Client: The target is a helix-turn-helix domain-containing protein from Psychrobacter piechaudii.

Target sequence: MPKKTPRNHKLTDHDFLQLSKTEGKARARIRLLMMHQLSQGHPIATVAENFGYNPRSVYTIRRKYWLHGITSVYDAAGRGRKSLLAEK

Starting nanobody sequence: QVQLVESGGGLVQAGGSLRLSCAASGYTSGIFYAGWYRQAPGKERELVAGIYLARGTTYYADSVKGRFTISRDNAKNTVYLQMNSLKPEDTAVYYCAAIRRGRGTEVYWGQGTQVTVSS

Structure prediction before any mutation:
């Protein structure tokens, strides 16, 4: 049996579109909109093309969400430009 | 700035229970979601449970469903984790996280409380 990445959090657990409407930081808003498209069933390659992102970056954003949930789309307070949950 | 302080951790035998508390202070206006995370040595931090504070909608990791319950007391700016039927696999440092809206949305973390479940 092939081994799959754990999906500890469902894409349907949060209304990413609604969360994006009140988000003032561009990076977090883009991540929320990507997560919304993924929750609609769009493949990674399509989402990457839509946002002008590398497909690996979209995959990483989804994987971090599967492992860490909704906090993965936002930056930690008081930290630098990178967090453990931000894409590379 | 928001400060989060966890309490209620400790050593407990397998099958036992613990209740964790996370109290928020400082600029708590705009906090809309809180959660409990845990990190065991050599493992990545993982979400255990989360709650939307206004409506009380909850989310749980599959590994804790039916055993753990998250709740909140908005008047006290406090979120709780009732942990029942504890297993050695639940041993970890447990962190509280809160998400606050402002100019941009940010995540605040507590310093953590150790939970150790002996077999």
């Amino acid at each position: 049996m092939p081994k799959k990445t754990p999906r500890n959090h469902k894409l349907t657990d949060h209304d990413f579109l609604q969360l994006s409407k009140t988000e003032g930081k561009a990076r977090a808003r883009i991540r929320l909109l990507m997560m919304h498209q993924l929750s609609q069933g769009h493949p990674i390659a399509t989402v990457a093309e839509n946002f002008g992102y590398n497909p690996r970056s979209v995959y990483t954003i989804r994987r971090k969400y599967w492992l860490h949930g909704i906090t993965s789309v936002y930056d930690a307070a008081g930290r630098g430009r990178k967090s453990l949950l931000a894409e590379k | 700035q928001v400060q989060l302080v966890e309490s209620g951790g400790g050593l407990v035998q397998a099958g036992g229970s613990l209740r964790l508390s996370c109290a928020a202070s400082g600029y708590t206006s705009g906090i809309f979601y809180a959660g409990w995370y845990r990190q065991a040595p050599g493992k990545e931090r993982e979400l255990v449970a989360g709650i939307y504070l206004a409506r009380g909608t909850t989310y749980y990791a599959d590994s804790v469903k039916g055993r753990f319950t998250i709740s909140r007391d908005n008047a006290k700016n406090t979120v709780y984790l009732q942990m029942n039927s504890l297993k050695p696999e639940d041993t970890a440092v447990y962190y509280c996280a809160a998400i606050r809206r402002g100019r941009g949305t940010e995540v605040y973390w507590g310093q953590g409380t150790q939970v150790t479940v002996s077999s």

Consultant: Every structure and outcome here is a computed prediction, not a measurement.

Client: Numbering each chain sequentially, the first variant is p.Glu106Pro, in CDR3, where the glutamate rests against target Ala77. What happens?

Consultant: The swap is predicted to diminish binding sharply, and no reliable pose emerges. Proline restricts the backbone, so it may distort the stretch where neighboring binder Val107 makes main-chain hydrogen bonds with target Asp75 and Ala77. Glu106 stays.

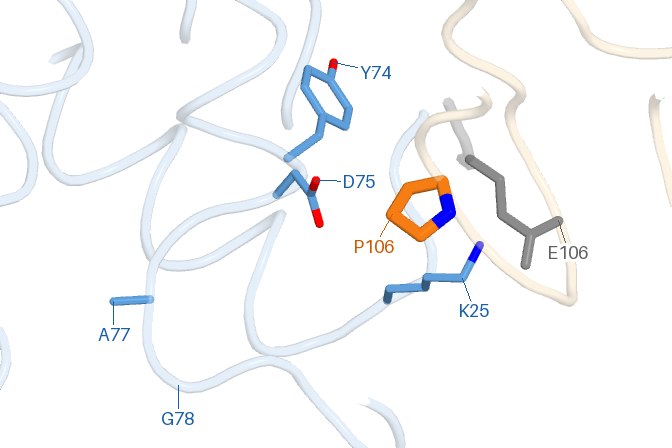
The p.Glu106Pro swap, with the old side chain gray, the new one orange, and target Lys25, Tyr74, Asp75 and Ala77 blue. Only one of the repeated predictions is pictured each time, with dashes for its possible hydrogen bonds; the text goes by what most predictions agree on, which may be fewer bonds.

Client: What about p.Ala97Thr? That CDR3 alanine has no consistent contact with the target.

Consultant: Predicted binding is essentially unchanged. Threonine only grazes target Thr71, apparently too lightly to matter, so the starting design stands.

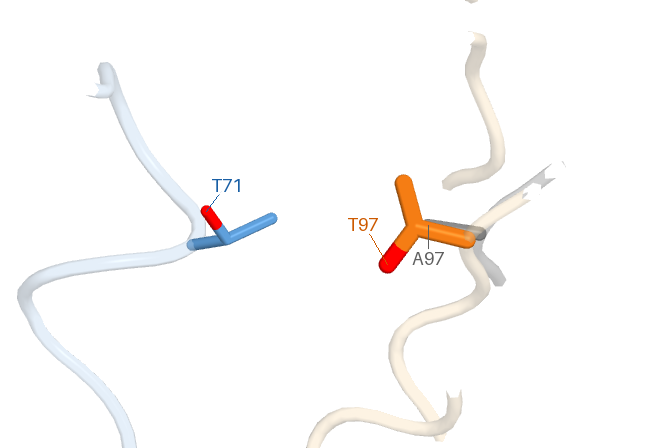
The p.Ala97Thr swap beside target Thr71.

Client: In CDR3, Gly104 brushes target Glu23 and Lys25. How does p.Gly104Pro fare?

Consultant: It is predicted to diminish binding. Proline leans against target Lys25, but binder Thr105 loses its backbone hydrogen bond to target Glu23. The loop probably needs glycine's freedom to make that bond, and glycine remains.

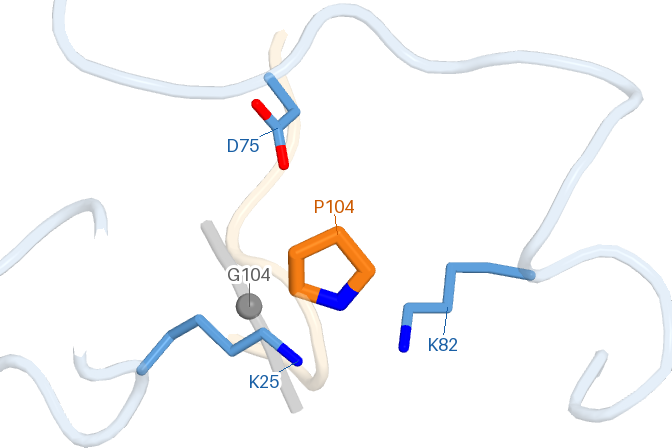
The p.Gly104Pro swap near target Lys25, Asp75 and Lys82, with the old binder overlaid on the new pose.

Client: And p.Arg103Glu, reversing a CDR3 charge that just skims target Gly24 and Lys25?

Consultant: That leaves predicted binding about level. Glutamate skims the same residues without forming a salt bridge to the lysine, suggesting that charge matters little here. The swap is not kept.

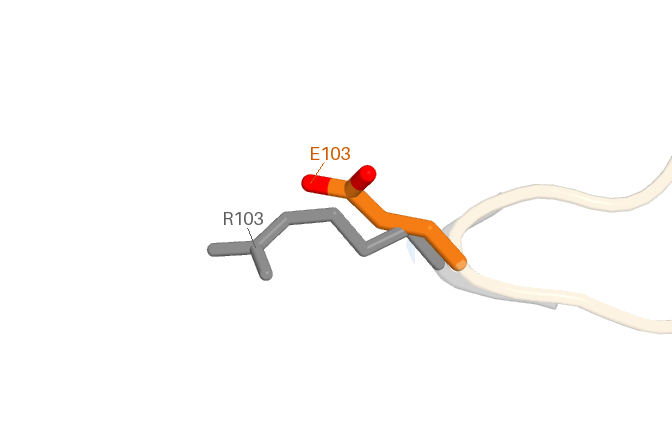
The p.Arg103Glu swap, with no target residue close enough to draw.

Client: Next is p.Thr105Ser/p.Glu106Asp. Binder Thr105 hydrogen-bonds to target Glu23 through backbone and side chain and lies against target Tyr74, while binder Glu106 touches target Ala77.

Consultant: Together they are predicted to boost binding, making this the best design so far. Serine preserves the threonine's contacts. Aspartate still touches target Ala77 and adds a salt bridge to target Lys25, and binder Arg101 settles against target Thr22. The shorter acid may place its charge better, but neither swap can be credited alone.

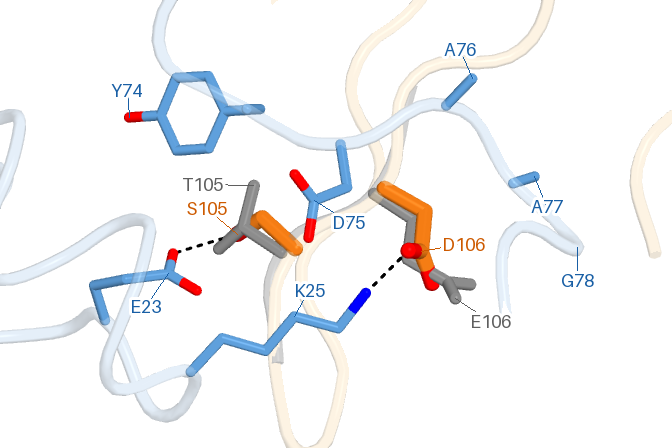
The p.Thr105Ser/p.Glu106Asp swaps among target Glu23, Lys25, Tyr74 and Ala77.

Client: On that design, what does p.Arg103Gly do? The arginine still has only glancing contact with target Gly24 and Lys25.

Consultant: It makes no appreciable difference to predicted binding. The faint contacts survive without a side chain, which again suggests that this one contributes little. Arg103 is retained.

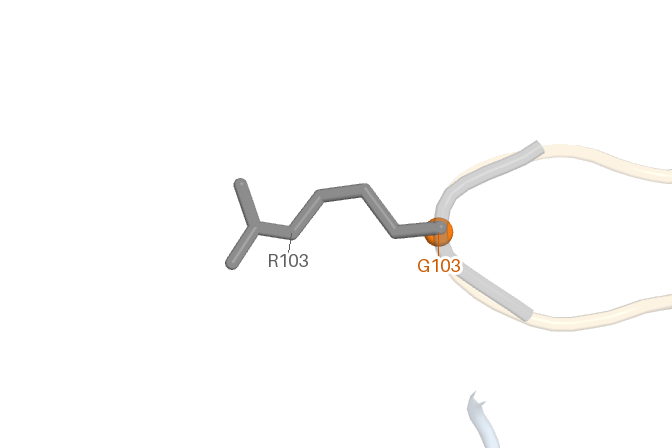
The p.Arg103Gly swap, with no target residue within drawing range.

Client: Val107 in CDR3 nestles against target Thr71 and Tyr74, and pairs its backbone with those of target Asp75 and Ala77. What of p.Val107Ile?

Consultant: Isoleucine is predicted to diminish binding, so valine stays. All those contacts persist, with added packing against target Asp75, so they don't explain the loss. The space may simply suit the smaller residue.

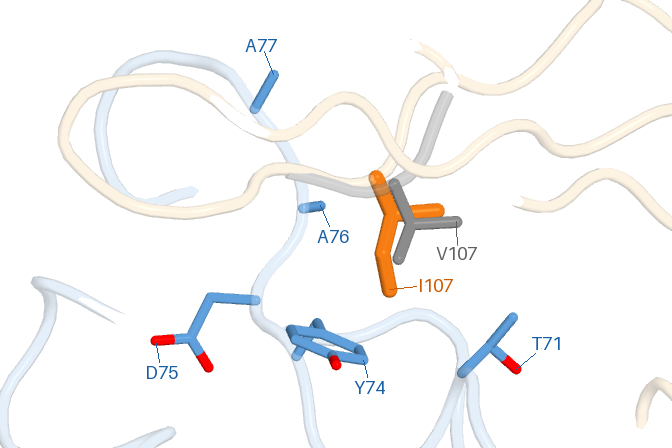
The p.Val107Ile swap beside target Thr71, Tyr74, Asp75 and Ala77.

Client: How about p.Arg101Tyr? This CDR3 arginine both touches target Thr22 and hydrogen-bonds to it.

Consultant: The variant is predicted to diminish binding and is set aside. Tyrosine still touches the threonine but makes no hydrogen bond. Its rigid ring probably cannot position a donor as the flexible arginine does.

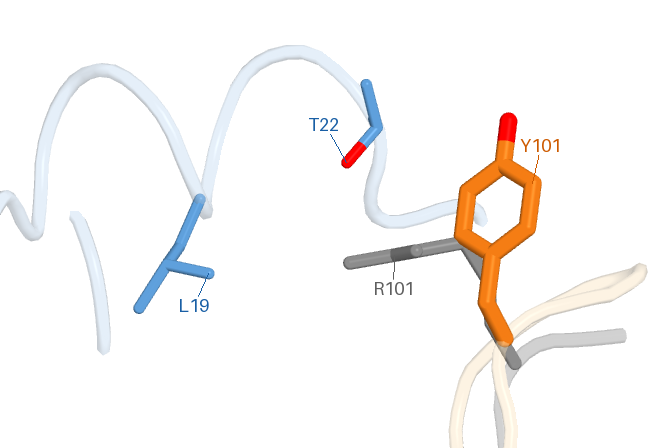
The p.Arg101Tyr swap near target Leu19 and Thr22.

Client: Then p.Gly102Ser, at a CDR3 position with no lasting target contact?

Consultant: This swap is predicted to boost binding and joins the best design so far. Serine has no lasting contact either, so direct contacts offer no explanation. One possibility is that it steadies the loop in a useful shape.

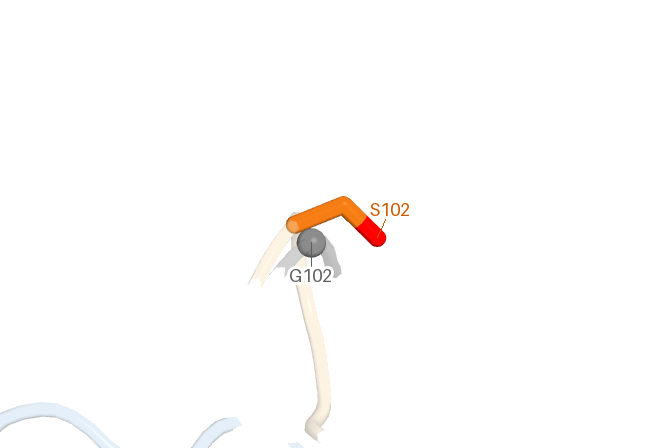
The p.Gly102Ser swap, with no target residue near enough to show.

Client: Binder Ser105 now hydrogen-bonds to target Glu23 and Lys25 through its backbone and to Glu23 through its hydroxyl, while touching target Tyr74. What does p.Ser105Lys give?

Consultant: Lysine is predicted to diminish binding severely, leaving no dependable pose. A positive charge beside a glutamate looks attractive, but this spot, which accepts serine and threonine, probably lacks room for a long chain. Serine stays.

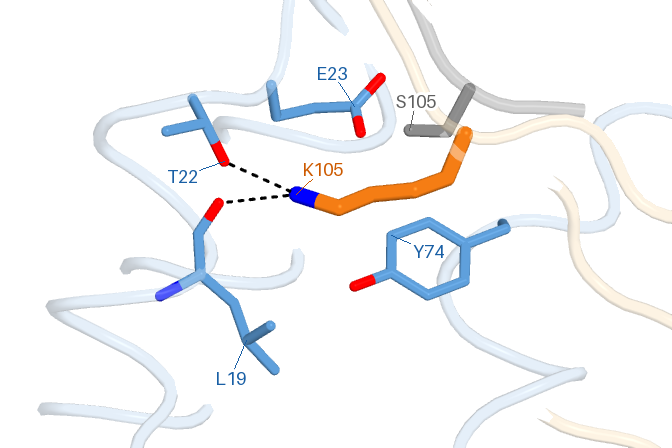
The p.Ser105Lys swap among target Leu19, Thr22, Glu23 and Tyr74.

Client: Back to binder Val107, with its side chain against target Thr71 and Tyr74 and its backbone bonded to target Asp75 and Ala77. What about p.Val107Asn?

Consultant: It is predicted to diminish binding and is dropped. Asparagine hydrogen-bonds to target Asp75 and the backbone of target Thr71, but the main-chain pairing disappears, and binder Asp106 and Tyr108 lose their packing against target Ala77. The new polar bonds seem to come at the cost of the strand's alignment.

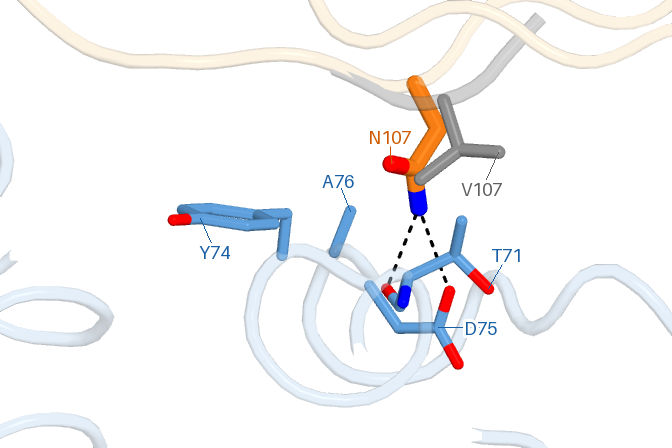
The p.Val107Asn swap beside target Thr71, Tyr74, Asp75 and Ala76.

Client: In CDR1, Tyr33 sits against target His14 and Ile70. How does p.Tyr33Trp do?

Consultant: Tryptophan is predicted to boost binding greatly, and this becomes the best design so far. It keeps target Ile70 and trades His14 for Thr71. Binder Glu44 gains contact with target His68, while binder Tyr59 leaves target Asp13 and His14 to touch target His9 and hydrogen-bond to the backbone of target Asn8. The larger ring plausibly covers the helical surface better, though the shifts elsewhere may contribute.

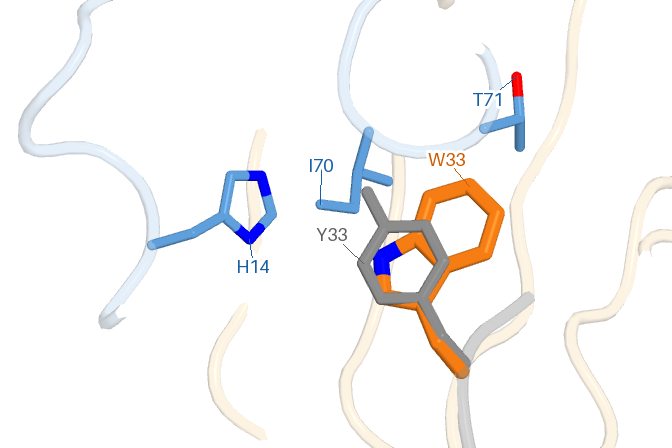
The p.Tyr33Trp swap with target His14, Ile70 and Thr71.

Client: Binder Asp106 has its salt bridge to target Lys25 and its contact with target Ala77. What follows from p.Asp106Ser?

Consultant: Predicted binding holds roughly steady. Serine hydrogen-bonds to the lysine and still touches the alanine, so a short polar residue seems sufficient, even without a charge. Aspartate is carried forward.

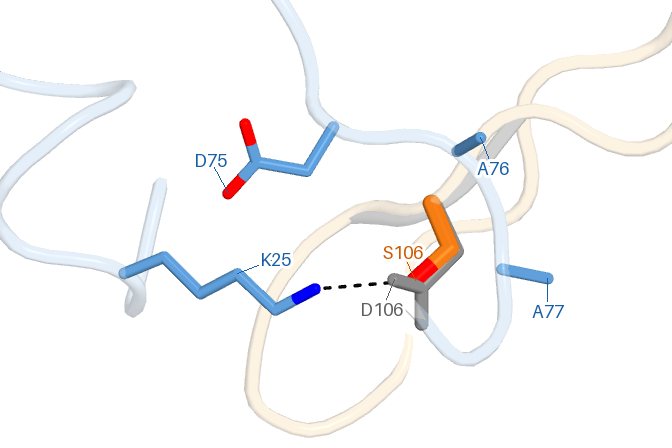
The p.Asp106Ser swap near target Lys25, Asp75, Ala76 and Ala77.

Client: Consider p.Tyr52Phe/p.Arg103Lys. Tyr52 in CDR2 touches and hydrogen-bonds to target His14, and binder Arg103 now shares a main-chain hydrogen bond with target Gly24.

Consultant: The pair is predicted to diminish binding heavily, with no trustworthy pose, and neither swap is kept. Losing the tyrosine hydroxyl is the likelier cause, since binder position 103 tolerated larger changes earlier, but no variant isolates it.

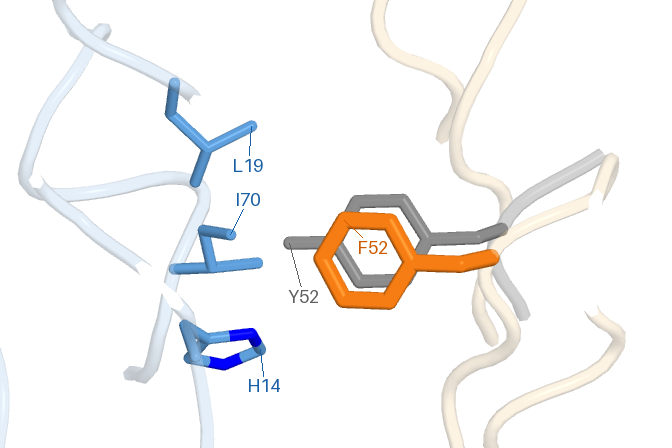
The p.Tyr52Phe swap beside target His14, Leu19 and Ile70.

Client: And p.Ile99Leu/p.Arg101Lys? Ile99 in CDR3 fits against target Ile70, Thr71 and Tyr74, while binder Arg101 touches and hydrogen-bonds to target Thr22.

Consultant: This combination is predicted to diminish binding, so both original residues stay. Lysine keeps the arginine's contacts and adds a salt bridge to target Glu23, but leucine loses target Thr71. Poorer packing may outweigh the new charge pair, although the two effects cannot be separated.

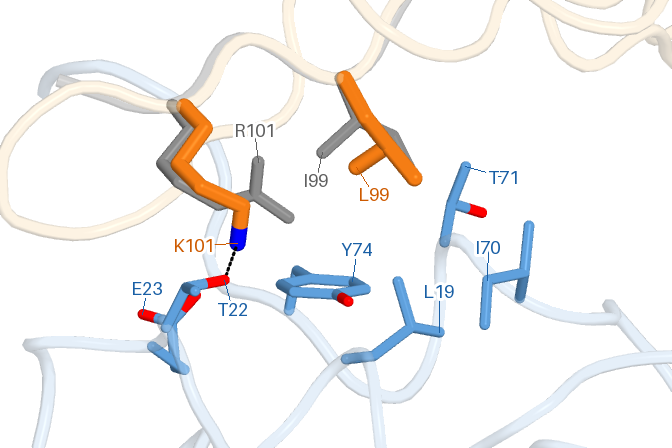
The p.Ile99Leu/p.Arg101Lys swaps among target Thr22, Glu23, Ile70, Thr71 and Tyr74.

Client: Phe32 in CDR1 only brushes target Leu19 and Tyr74. What happens with p.Phe32Leu?

Consultant: Leucine is predicted to diminish binding steeply and is not adopted. It retains just the faint contact with target Leu19, a change too small to explain the result. The aromatic ring may help support the binder's own loops.

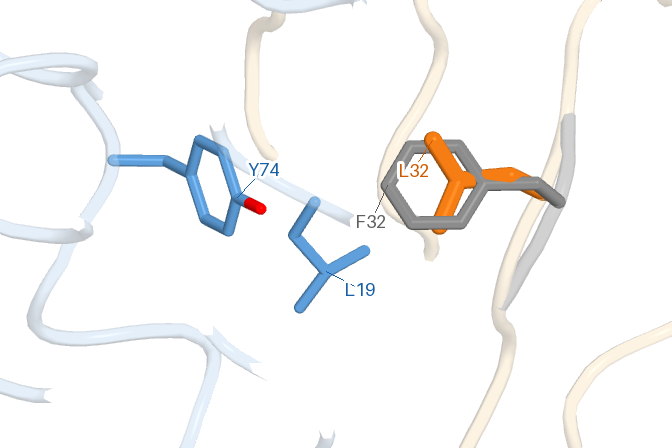
The p.Phe32Leu swap near target Leu19 and Tyr74.

Client: What about p.Ile99Arg, replacing the isoleucine that meets target Ile70, Thr71 and Tyr74?

Consultant: That is predicted to diminish binding drastically, and no convincing pose remains. A long, charged side chain probably fits poorly against this largely nonpolar patch. Isoleucine stays.

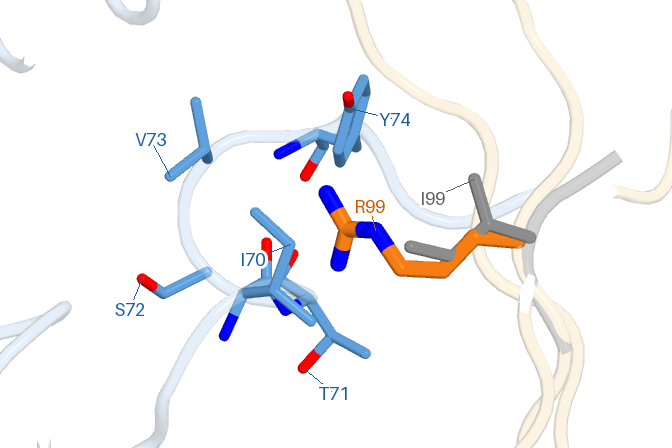
The p.Ile99Arg variant overlaid on the earlier design's pose, with target Ile70, Thr71 and Tyr74.

Client: And p.Ser105Met? The serine still hydrogen-bonds to target Glu23 and Lys25 and lies against target Tyr74.

Consultant: Methionine is predicted to diminish binding greatly and is rejected. It holds no stable target contact. Binder Arg103 loses its bond to target Gly24, and binder Asp106 its salt bridge to target Lys25, although binder Phe32 gains packing against target Tyr74. As with lysine, a long side chain lacking the hydroxyl seems to dislodge the loop.

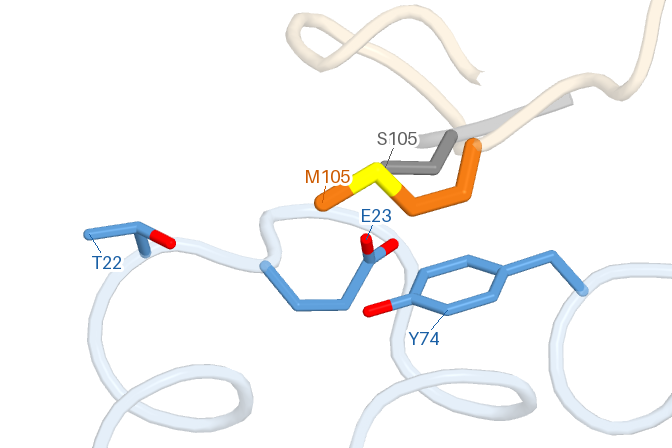
The p.Ser105Met swap beside target Thr22, Glu23 and Tyr74.

Client: Which design is best overall?

Consultant: The one carrying p.Tyr33Trp/p.Gly102Ser/p.Thr105Ser/p.Glu106Asp. This set is predicted to boost binding greatly over the start, with a confidently modelled interface.

Its sequence: QVQLVESGGGLVQAGGSLRLSCAASGYTSGIFWAGWYRQAPGKERELVAGIYLARGTTYYADSVKGRFTISRDNAKNTVYLQMNSLKPEDTAVYYCAAIRRSRGSDVYWGQGTQVTVSS

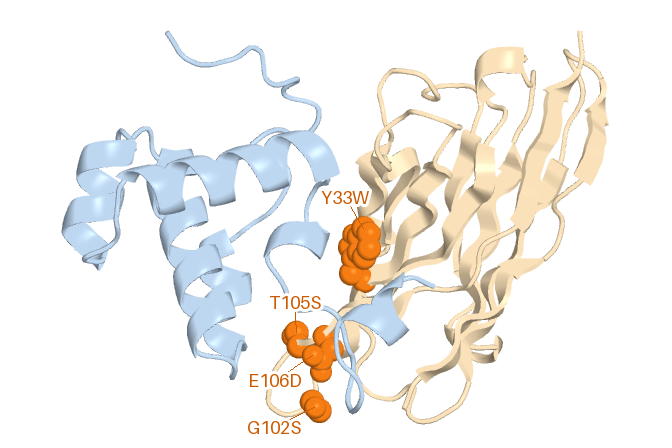
The whole final complex, with the target pale blue, the binder pale orange and the side chains that differ from the start as orange spheres.

Client: So what does this target want from a binder?

Consultant: The predictions favor closely fitted hydrophobic residues over target Ile70, Thr71 and Tyr74: tryptophan at binder position 33, isoleucine at 99 and valine at 107, whose backbone also pairs with target Asp75 and Ala77.

Along target Thr22 to Lys25, they favor polar partners: arginine at binder position 101, a small hydroxyl-bearing residue at 105, and aspartate or serine at 106. Binder Ser102, Gly104 and Phe32 are favored too, perhaps for loop shape, while position 103 appears tolerant. The modelled interface also includes binder Tyr52 at target His14, binder Leu47 and Tyr59 at target His9, and framework Tyr37, Glu44 and Arg45 at target His68.

In the binder, the predictions argue against proline at 104 or 106, long side chains at 105, arginine at 99, tyrosine at 101, leucine at 32, and isoleucine or asparagine at 107. More tentatively, they favor keeping the hydroxyl of Tyr52. Throughout, they favor preserving CDR3's backbone hydrogen bonds over gaining side-chain contacts at their expense.